Designing a minibinder for a MaoC family dehydratase domain

The starting design is an 87-residue minibinder that lays its third strand along a target strand and rests its second helix beside it. The target is a MaoC family dehydratase N-terminal domain-containing protein from Alphaproteobacteria. All structures and binding outcomes here are predictions from modeling, not measurements.

Target sequence: MTAAPRFADIEVGDEIPGLDKEAIGRVQLALYAGASGDHNPIHLDDDAARAGGLPGAIAHGMLSLAFLGQLVGNWVPQSHIRELGGRFASIVALGEAVRCAGTVTAKSERDGEKRVELEITATTAAGKRAIVGKTVVALD

Starting binder: GDDDDFDDLSLLGIRIEAPNKLSVRIGPRLFFQMLKVLSREVRDQKIKELKIRRNKNGSFTFFIELKSSDNAAEKFAKYLRKEFKNN

The two are predicted to dock like this:
């Protein structure tokens, strides 16, 4: 079973399969805090977050970027990913669901390698863009 | 190639690209440690934008855009050098 699409079958404007993440959970944030080493109470404790002017506990920004990595990795093998990144635009609150999406913006060839660039986004159910980013992948 | 070579020492391959932008080249052994350090700095809203490139030789380049004013990249570079020192 092939995992990756073929370069010739990709057109600018194409959307890749989206990724719906369930609402951010407190256990999820606790596990990510352990894995990342980021133990700031604003990710774990609503009162601490509100004291800092936030609506309550919020997700780590790098967790949202990880969701975009998962979006792209579901579409192509990880070894095909050449670049991944984004702008950290908005917070994601505890309890908010996140949808990840990607749209092809360019096709190119470099040194015999066929490449596709995509705009990728992580967006809350309320329409806030947590991350607006880009990825570059290699395709056959 | 010679542009993709990586120093295996604890020193980072840092270039200042603009007053608020830097790039950091590291080998694969430091990748996870770099993600942990950057996660803290994204939390503190110092990092506006992050891009990770996989280089041909297996190393990674992190392109970091900072939110702060002039000379932020140089200050952040000093911070990174201290974080990765063996002291």
């Amino acid at each position: 079973m092939t995992a990756a699409p073929r370069f010739a079958d990709i057109e600018v404007g194409d959307e890749i399969p989206g990724l719906d993440k369930e609402a951010i959970g407190r256990v999820q944030l606790a596990l990510y805090a352990g894995a990342s080493g980021d133990h700031n109470p604003i990710h774990l404790d609503d009162d601490a977050a509100r004291a800092g002017g936030l609506p309550g506990a919020i997700a780590h920004g790098m967790l949202s970027l990880a969701f975009l990595g998962q979006l792209v990795g579901n579409w192509v093998p990880q070894s095909h990913i050449r670049e991944l990144g984004g702008r950290f635009a908005s917070i994601v609150a505890l309890g908010e669901a996140v949808r990840c999406a990607g749209t092809v913006t360019a096709k190119s060839e470099r040194d015999g390698e066929k490449r596709v660039e995509l705009e990728i986004t992580a967006t809350t159910a309320a329409g806030k863009r947590a991350i607006v980013g880009k990825t570059v992948v290699a395709l056959d | 190639g010679d542009d993709d070579d990586f120093d295996d020492l604890s020193l980072l391959g840092i270039r200042i690209e603009a007053p608020n932008k830097l790039s950091v080249r590291i080998g694969p052994r430091l990748f996870f440690q770099m993600l942990k350090v950057l996660s803290r700095e994204v939390r503190d809203q110092k990092i506006k934008e992050l891009k990770i490139r996989r280089n041909k030789n297996g190393s990674f380049t992190f392109f970091i855009e900072l939110k702060s004013s002039d000379n932020a990249a140089e200050k952040f570079a000093k911070y990174l050098r201290k974080e990765f020192k063996n002291n």

Binder residues 48, 50, 52 and 54 make backbone hydrogen bonds with target F88, G86, L84 and R82. Binder V42 and L50 touch target M62 and F88, while binder E49 forms a salt bridge with target R87, as K51 and R53 do with target E83.

Each trial alters the best design so far, called the parent sequence. Residues belong to the binder unless marked as the target's.

Trial 1. Problem: Report the expected binding outcome of K36→S + R53→D. Solution: Likely comparable to the parent sequence. On the helix, S36 hydrogen-bonds to the backbone of target S36, which the lysine merely touched. On the strand, D53 replaces a salt bridge to target E83 with like charges. Either the effects offset or neither matters much.

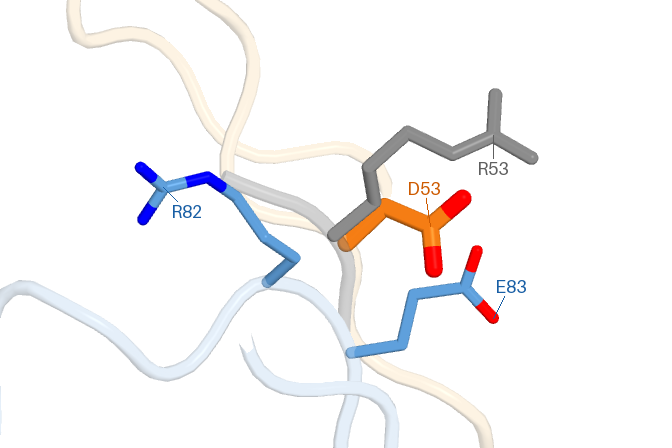
R53→D near target R82 and E83, with the old side chain gray, the new one orange and target residues blue. Dashes in these pictures mark polar contacts in a single prediction; a bond that most other predictions lack is treated as absent in the text.

Trial 2. Problem: How is binding affected by R40→K + K48→G? Solution: Hardly at all, by prediction. Helix position 40 loses only a glancing contact with target D38. G48 keeps the backbone bond to target F88 and removes a positive charge beside target R87, without evident benefit.

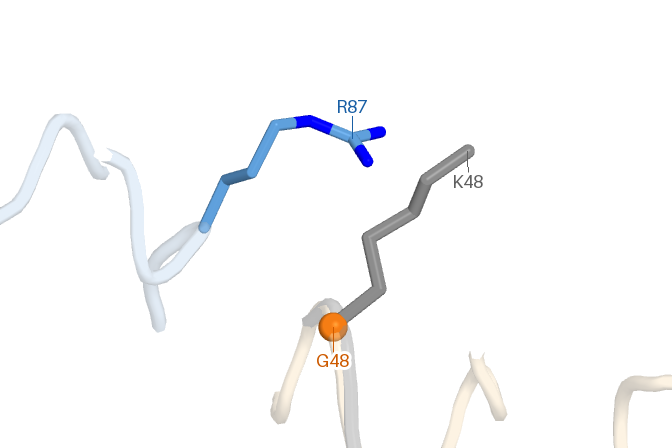
K48→G beside target R87.

Trial 3. Problem: Could R53→H weaken the interaction? Solution: Unlikely; it should stay similar. Histidine still touches target E83, with a hydrogen bond replacing the salt bridge, so a positive charge seems optional here.

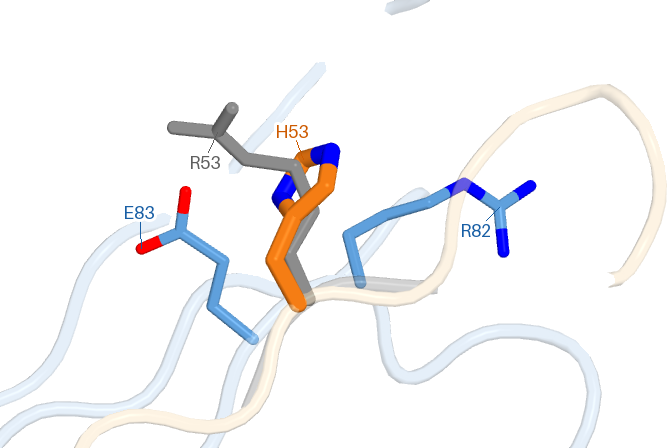
R53→H near target R82 and E83.

Trial 4. Problem: What is the expected outcome of F32→L + K48→E? Solution: Probably improved binding, and this becomes the parent sequence. Helix position 32 loses a faint contact with target A35. E48 keeps the backbone bond and puts an acid against target R87. Since glycine brought no gain, attraction may matter more than relieved repulsion, though neither change is tested alone.

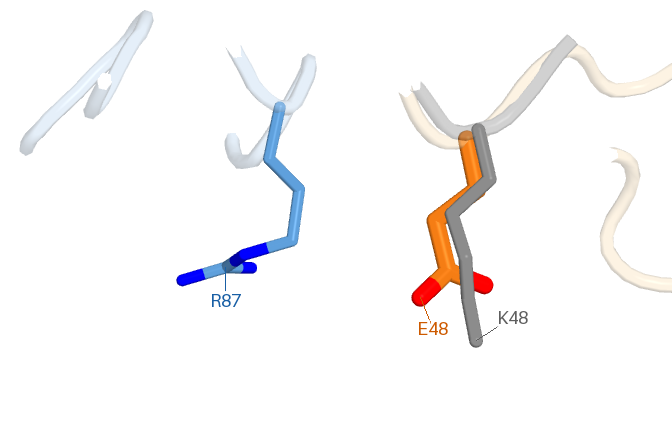
K48→E beside target R87.

Trial 5. Problem: Report the expected outcome of S39→N. Solution: Likely similar binding. This helix residue trades its hydrogen bond to target D38 for one to target Y32, touches target S36 and stays against target M62. One polar contact apparently substitutes for another.

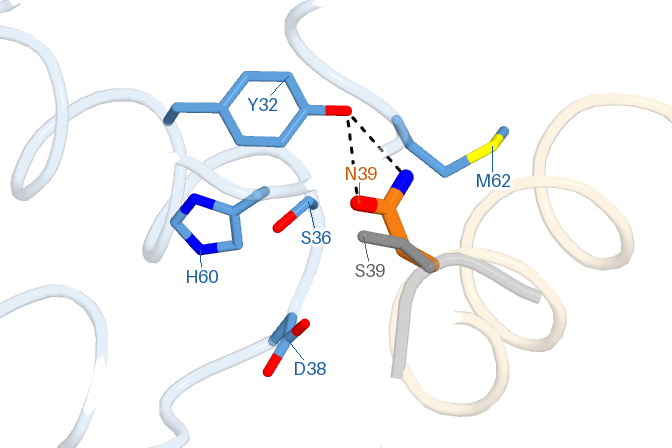
S39→N among target Y32, S36, D38 and M62.

Trial 6. Problem: How is binding affected by L50→H? Solution: Very negatively, the model predicts. Leucine sits against target M62 and F88 in the middle of the strand pairing, whereas the histidine variant cannot be placed reliably. A polar ring probably suits this greasy patch poorly.

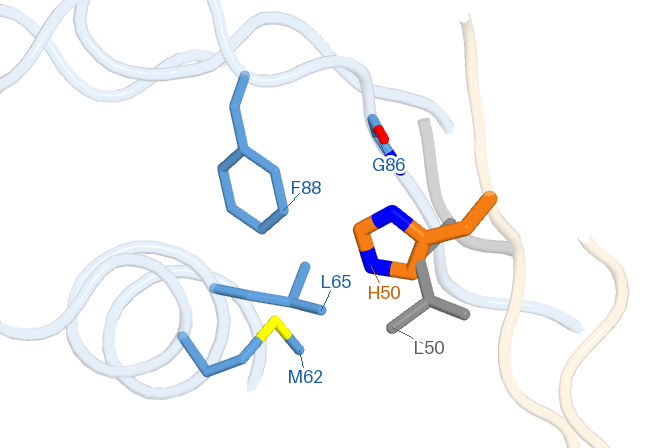
L50→H near target M62, L65 and F88.

Trial 7. Problem: Could I47→F + K51→T weaken the interaction? Solution: Yes, it likely does. F47, in the loop before the strand, still touches target F88, but V42 loses its contact there. T51 gives up the salt bridge to target E83 and touches target G85. The larger ring may disturb packing, but either change could be responsible.

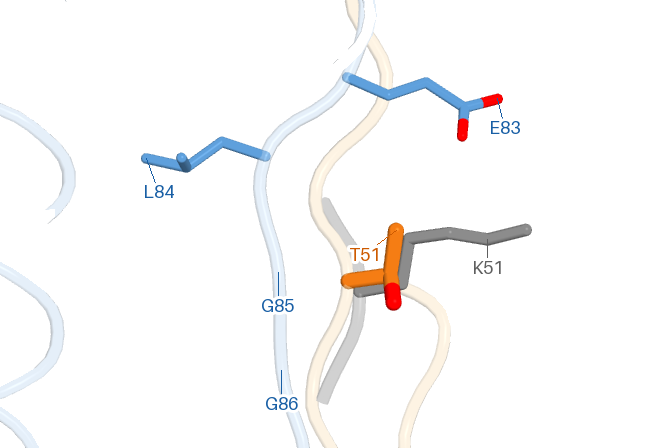
K51→T near target E83 and G85.

Trial 8. Problem: What is the expected outcome of D2→W + R43→F? Solution: Probably unchanged binding. Position 2, in a loop, stays off the interface. Helix residue F43 keeps arginine's contact with target I42 and adds target L54 and I58, yet this extra hydrophobic contact brings no apparent gain.

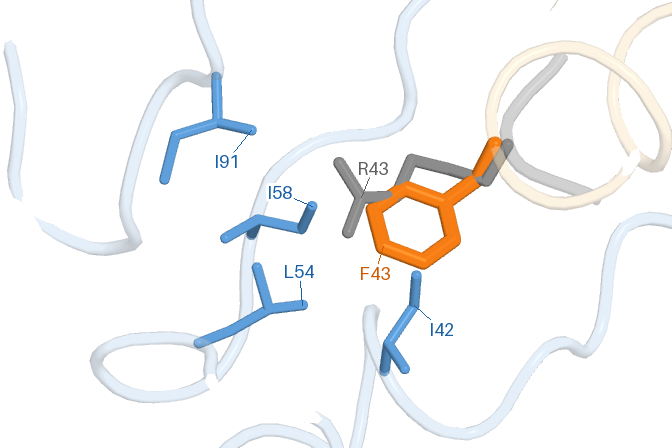
R43→F near target I42, L54 and I58.

Trial 9. Problem: Report the expected outcome of E41→A. Solution: Likely improved binding, so the change joins the parent sequence. Neither residue at this helix position touches the target steadily, and the contacts do not explain the gain. Alanine favors helices and might steady the binder.

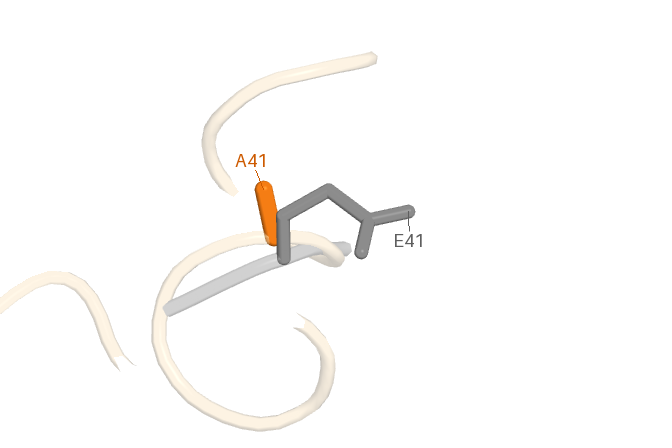
E41→A, with no target residue close enough to draw.

Trial 10. Problem: How is binding affected by L38→I + E48→K? Solution: Negatively, by prediction. Helix residue I38 meets target M62 more fully than leucine does. In the parent sequence, E48 now forms a salt bridge with target R87; lysine loses it, and E49 loses its own. This supports an acid at 48, though isoleucine may share the blame.

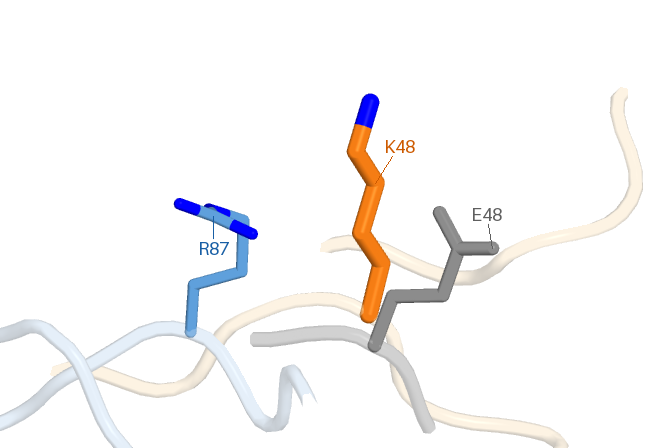
E48→K beside target R87.

Trial 11. Problem: Could K51→I + R54→Q weaken the interaction? Solution: Unlikely; it should hold about level. I51 lies against target E83, G85 and K134, and Q54 keeps the backbone bond to target R82. Both salt bridges to target E83 disappear, suggesting that they are dispensable or that packing compensates.

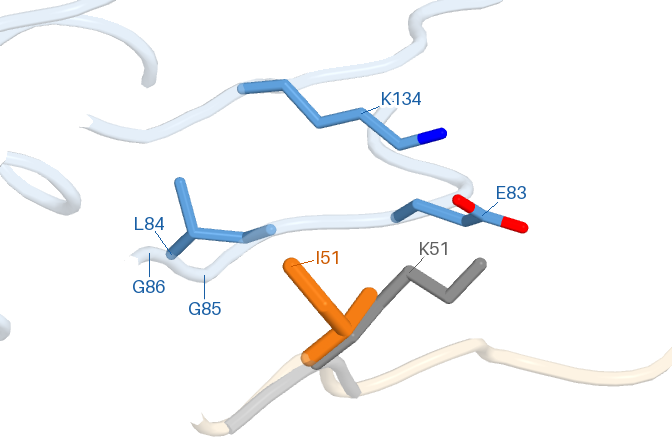
K51→I near target E83, G85 and K134.

Trial 12. Problem: What is the expected outcome of E49→S + K51→L? Solution: Probably much the same binding. S49 touches target R87 without a salt bridge, while L51 trades its bridge for packing against target E83, L84 and K134. With E48 still beside target R87, a second acid may be unnecessary.

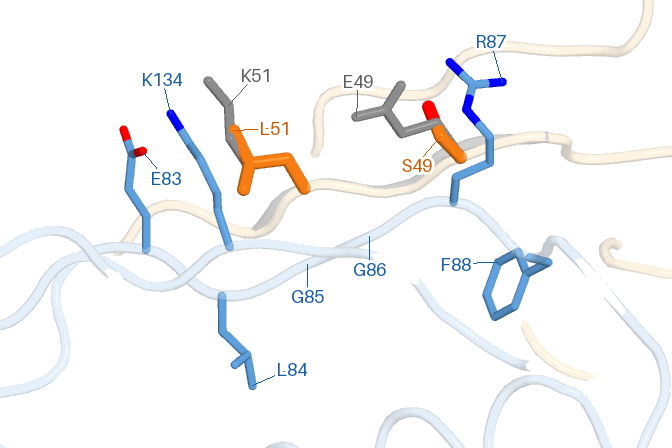
E49→S + K51→L near target E83, L84, R87 and K134.

Trial 13. Problem: Report the expected outcome of R43→Q + L50→R. Solution: Likely severely impaired binding. No dependable bound arrangement emerges. R43 touches target I42 in the parent sequence, but its earlier replacement was tolerated. The likelier cause is a charge at 50, facing hydrophobic target M62 and F88.

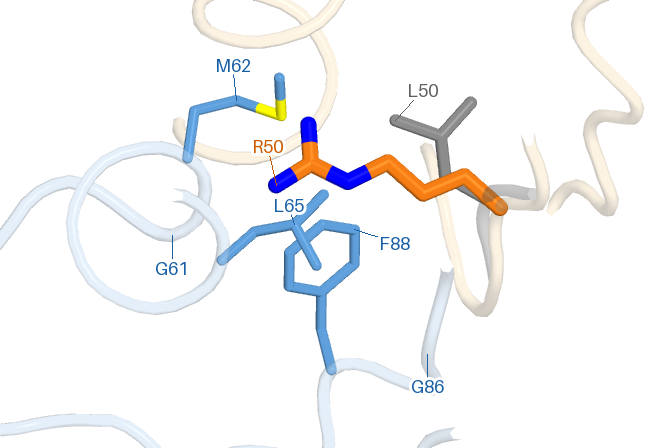
L50→R laid onto the parent sequence's pose, near target M62, L65 and F88.

Trial 14. Problem: How is binding affected by S39→G + I52→V? Solution: It is predicted to suffer. G39 loses the hydrogen bond to target D38 and only grazes target M62. V52 keeps its backbone bond to target L84 and adds packing there. Glycine may loosen the helix as well as shed contacts, though its effect is not isolated.

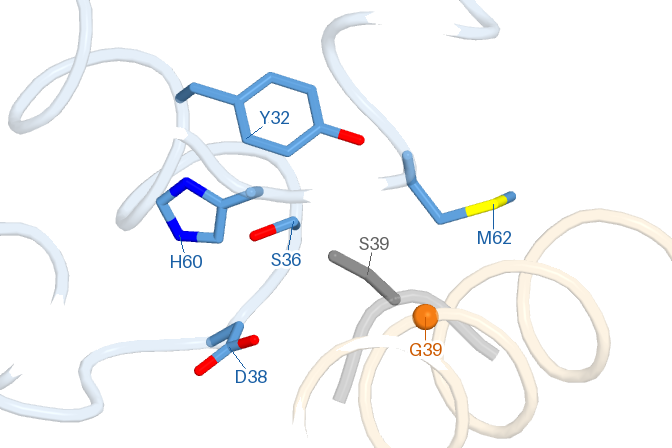
S39→G near target D38 and M62.

Trial 15. Problem: Could S39→Q + R53→E weaken the interaction? Solution: Yes, weakening is likely. Q39 keeps the bond to target D38, reaches target H60 and hydrogen-bonds to the backbone of target M62. E53 swaps a salt bridge for like charges at target E83. Repulsion is plausible, but aspartate was tolerated there, so glutamine's bulk may contribute instead.

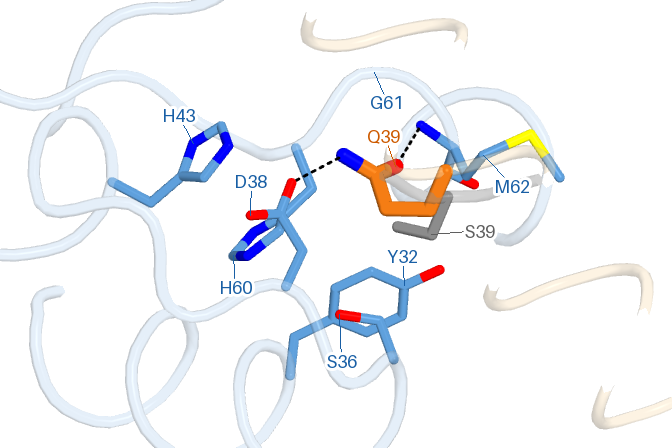
S39→Q among target D38, H60 and M62.

Trial 16. Problem: What is the expected outcome of K36→N + E49→R? Solution: Probably diminished binding. N36 still touches target S36. R49 puts a positive charge beside target R87, and both its own salt bridge and that of E65, on the fourth strand, vanish. Since serine was tolerated at 49, repulsion seems likelier to matter than the missing acid.

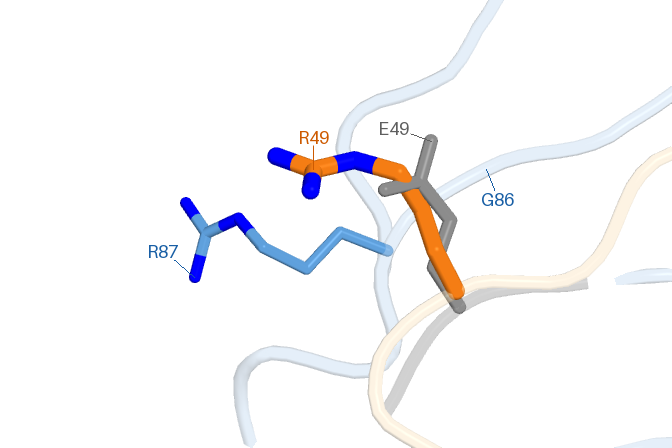
E49→R beside target G86 and R87.

Trial 17. Problem: Report the expected outcome of L50→I + K51→Y. Solution: Likely on a par with the parent sequence. I50 preserves the contacts with target M62 and F88 and the backbone bond to target G86, consistent with a need for hydrophobicity. Y51 leaves target E83 to lie against target G85, G86 and K134.

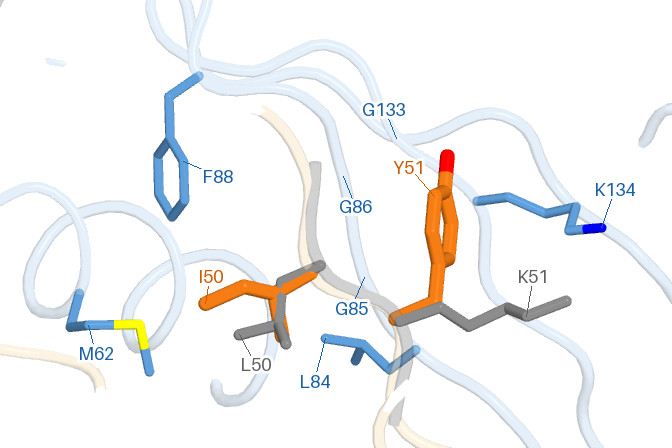
L50→I + K51→Y near target M62, G85, G86, F88 and K134.

The best design comes from trial 9 and carries F32→L + E41→A + K48→E. It is predicted to bind better than the starting design, with a confidently modeled interface.

Final binder: GDDDDFDDLSLLGIRIEAPNKLSVRIGPRLFLQMLKVLSRAVRDQKIEELKIRRNKNGSFTFFIELKSSDNAAEKFAKYLRKEFKNN

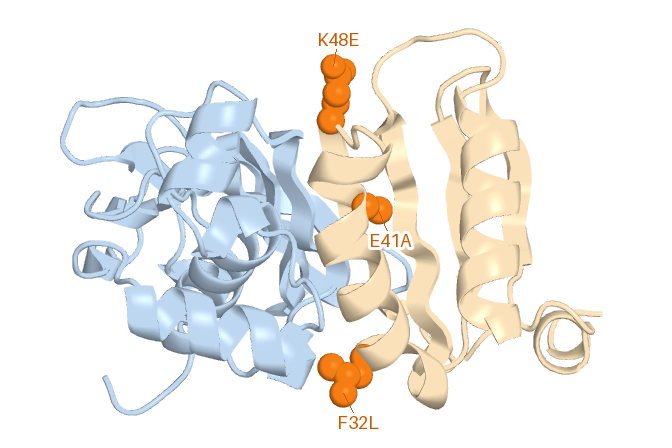
The final complex, with the target pale blue, the binder pale orange and the changed side chains as orange spheres.

The predictions favor a binder that pairs its strand with target residues 82 to 88 and covers target M62 and F88 with V42 and an aliphatic side chain at 50, leucine or isoleucine. Near target R87 they favor acids, especially at 48, with E49 and E65 alongside. Position 39 suits a small polar residue, serine or asparagine, and alanine is preferred to glutamate at 41. Positions 51 and 53 are more permissive: isoleucine, leucine or tyrosine can serve at 51, and histidine at 53.

Above all, the predictions argue against histidine or arginine at 50. Less firmly, because the changes come in pairs, they discourage positive charges at 48 or 49, glycine or glutamine at 39, and phenylalanine at 47 combined with threonine at 51.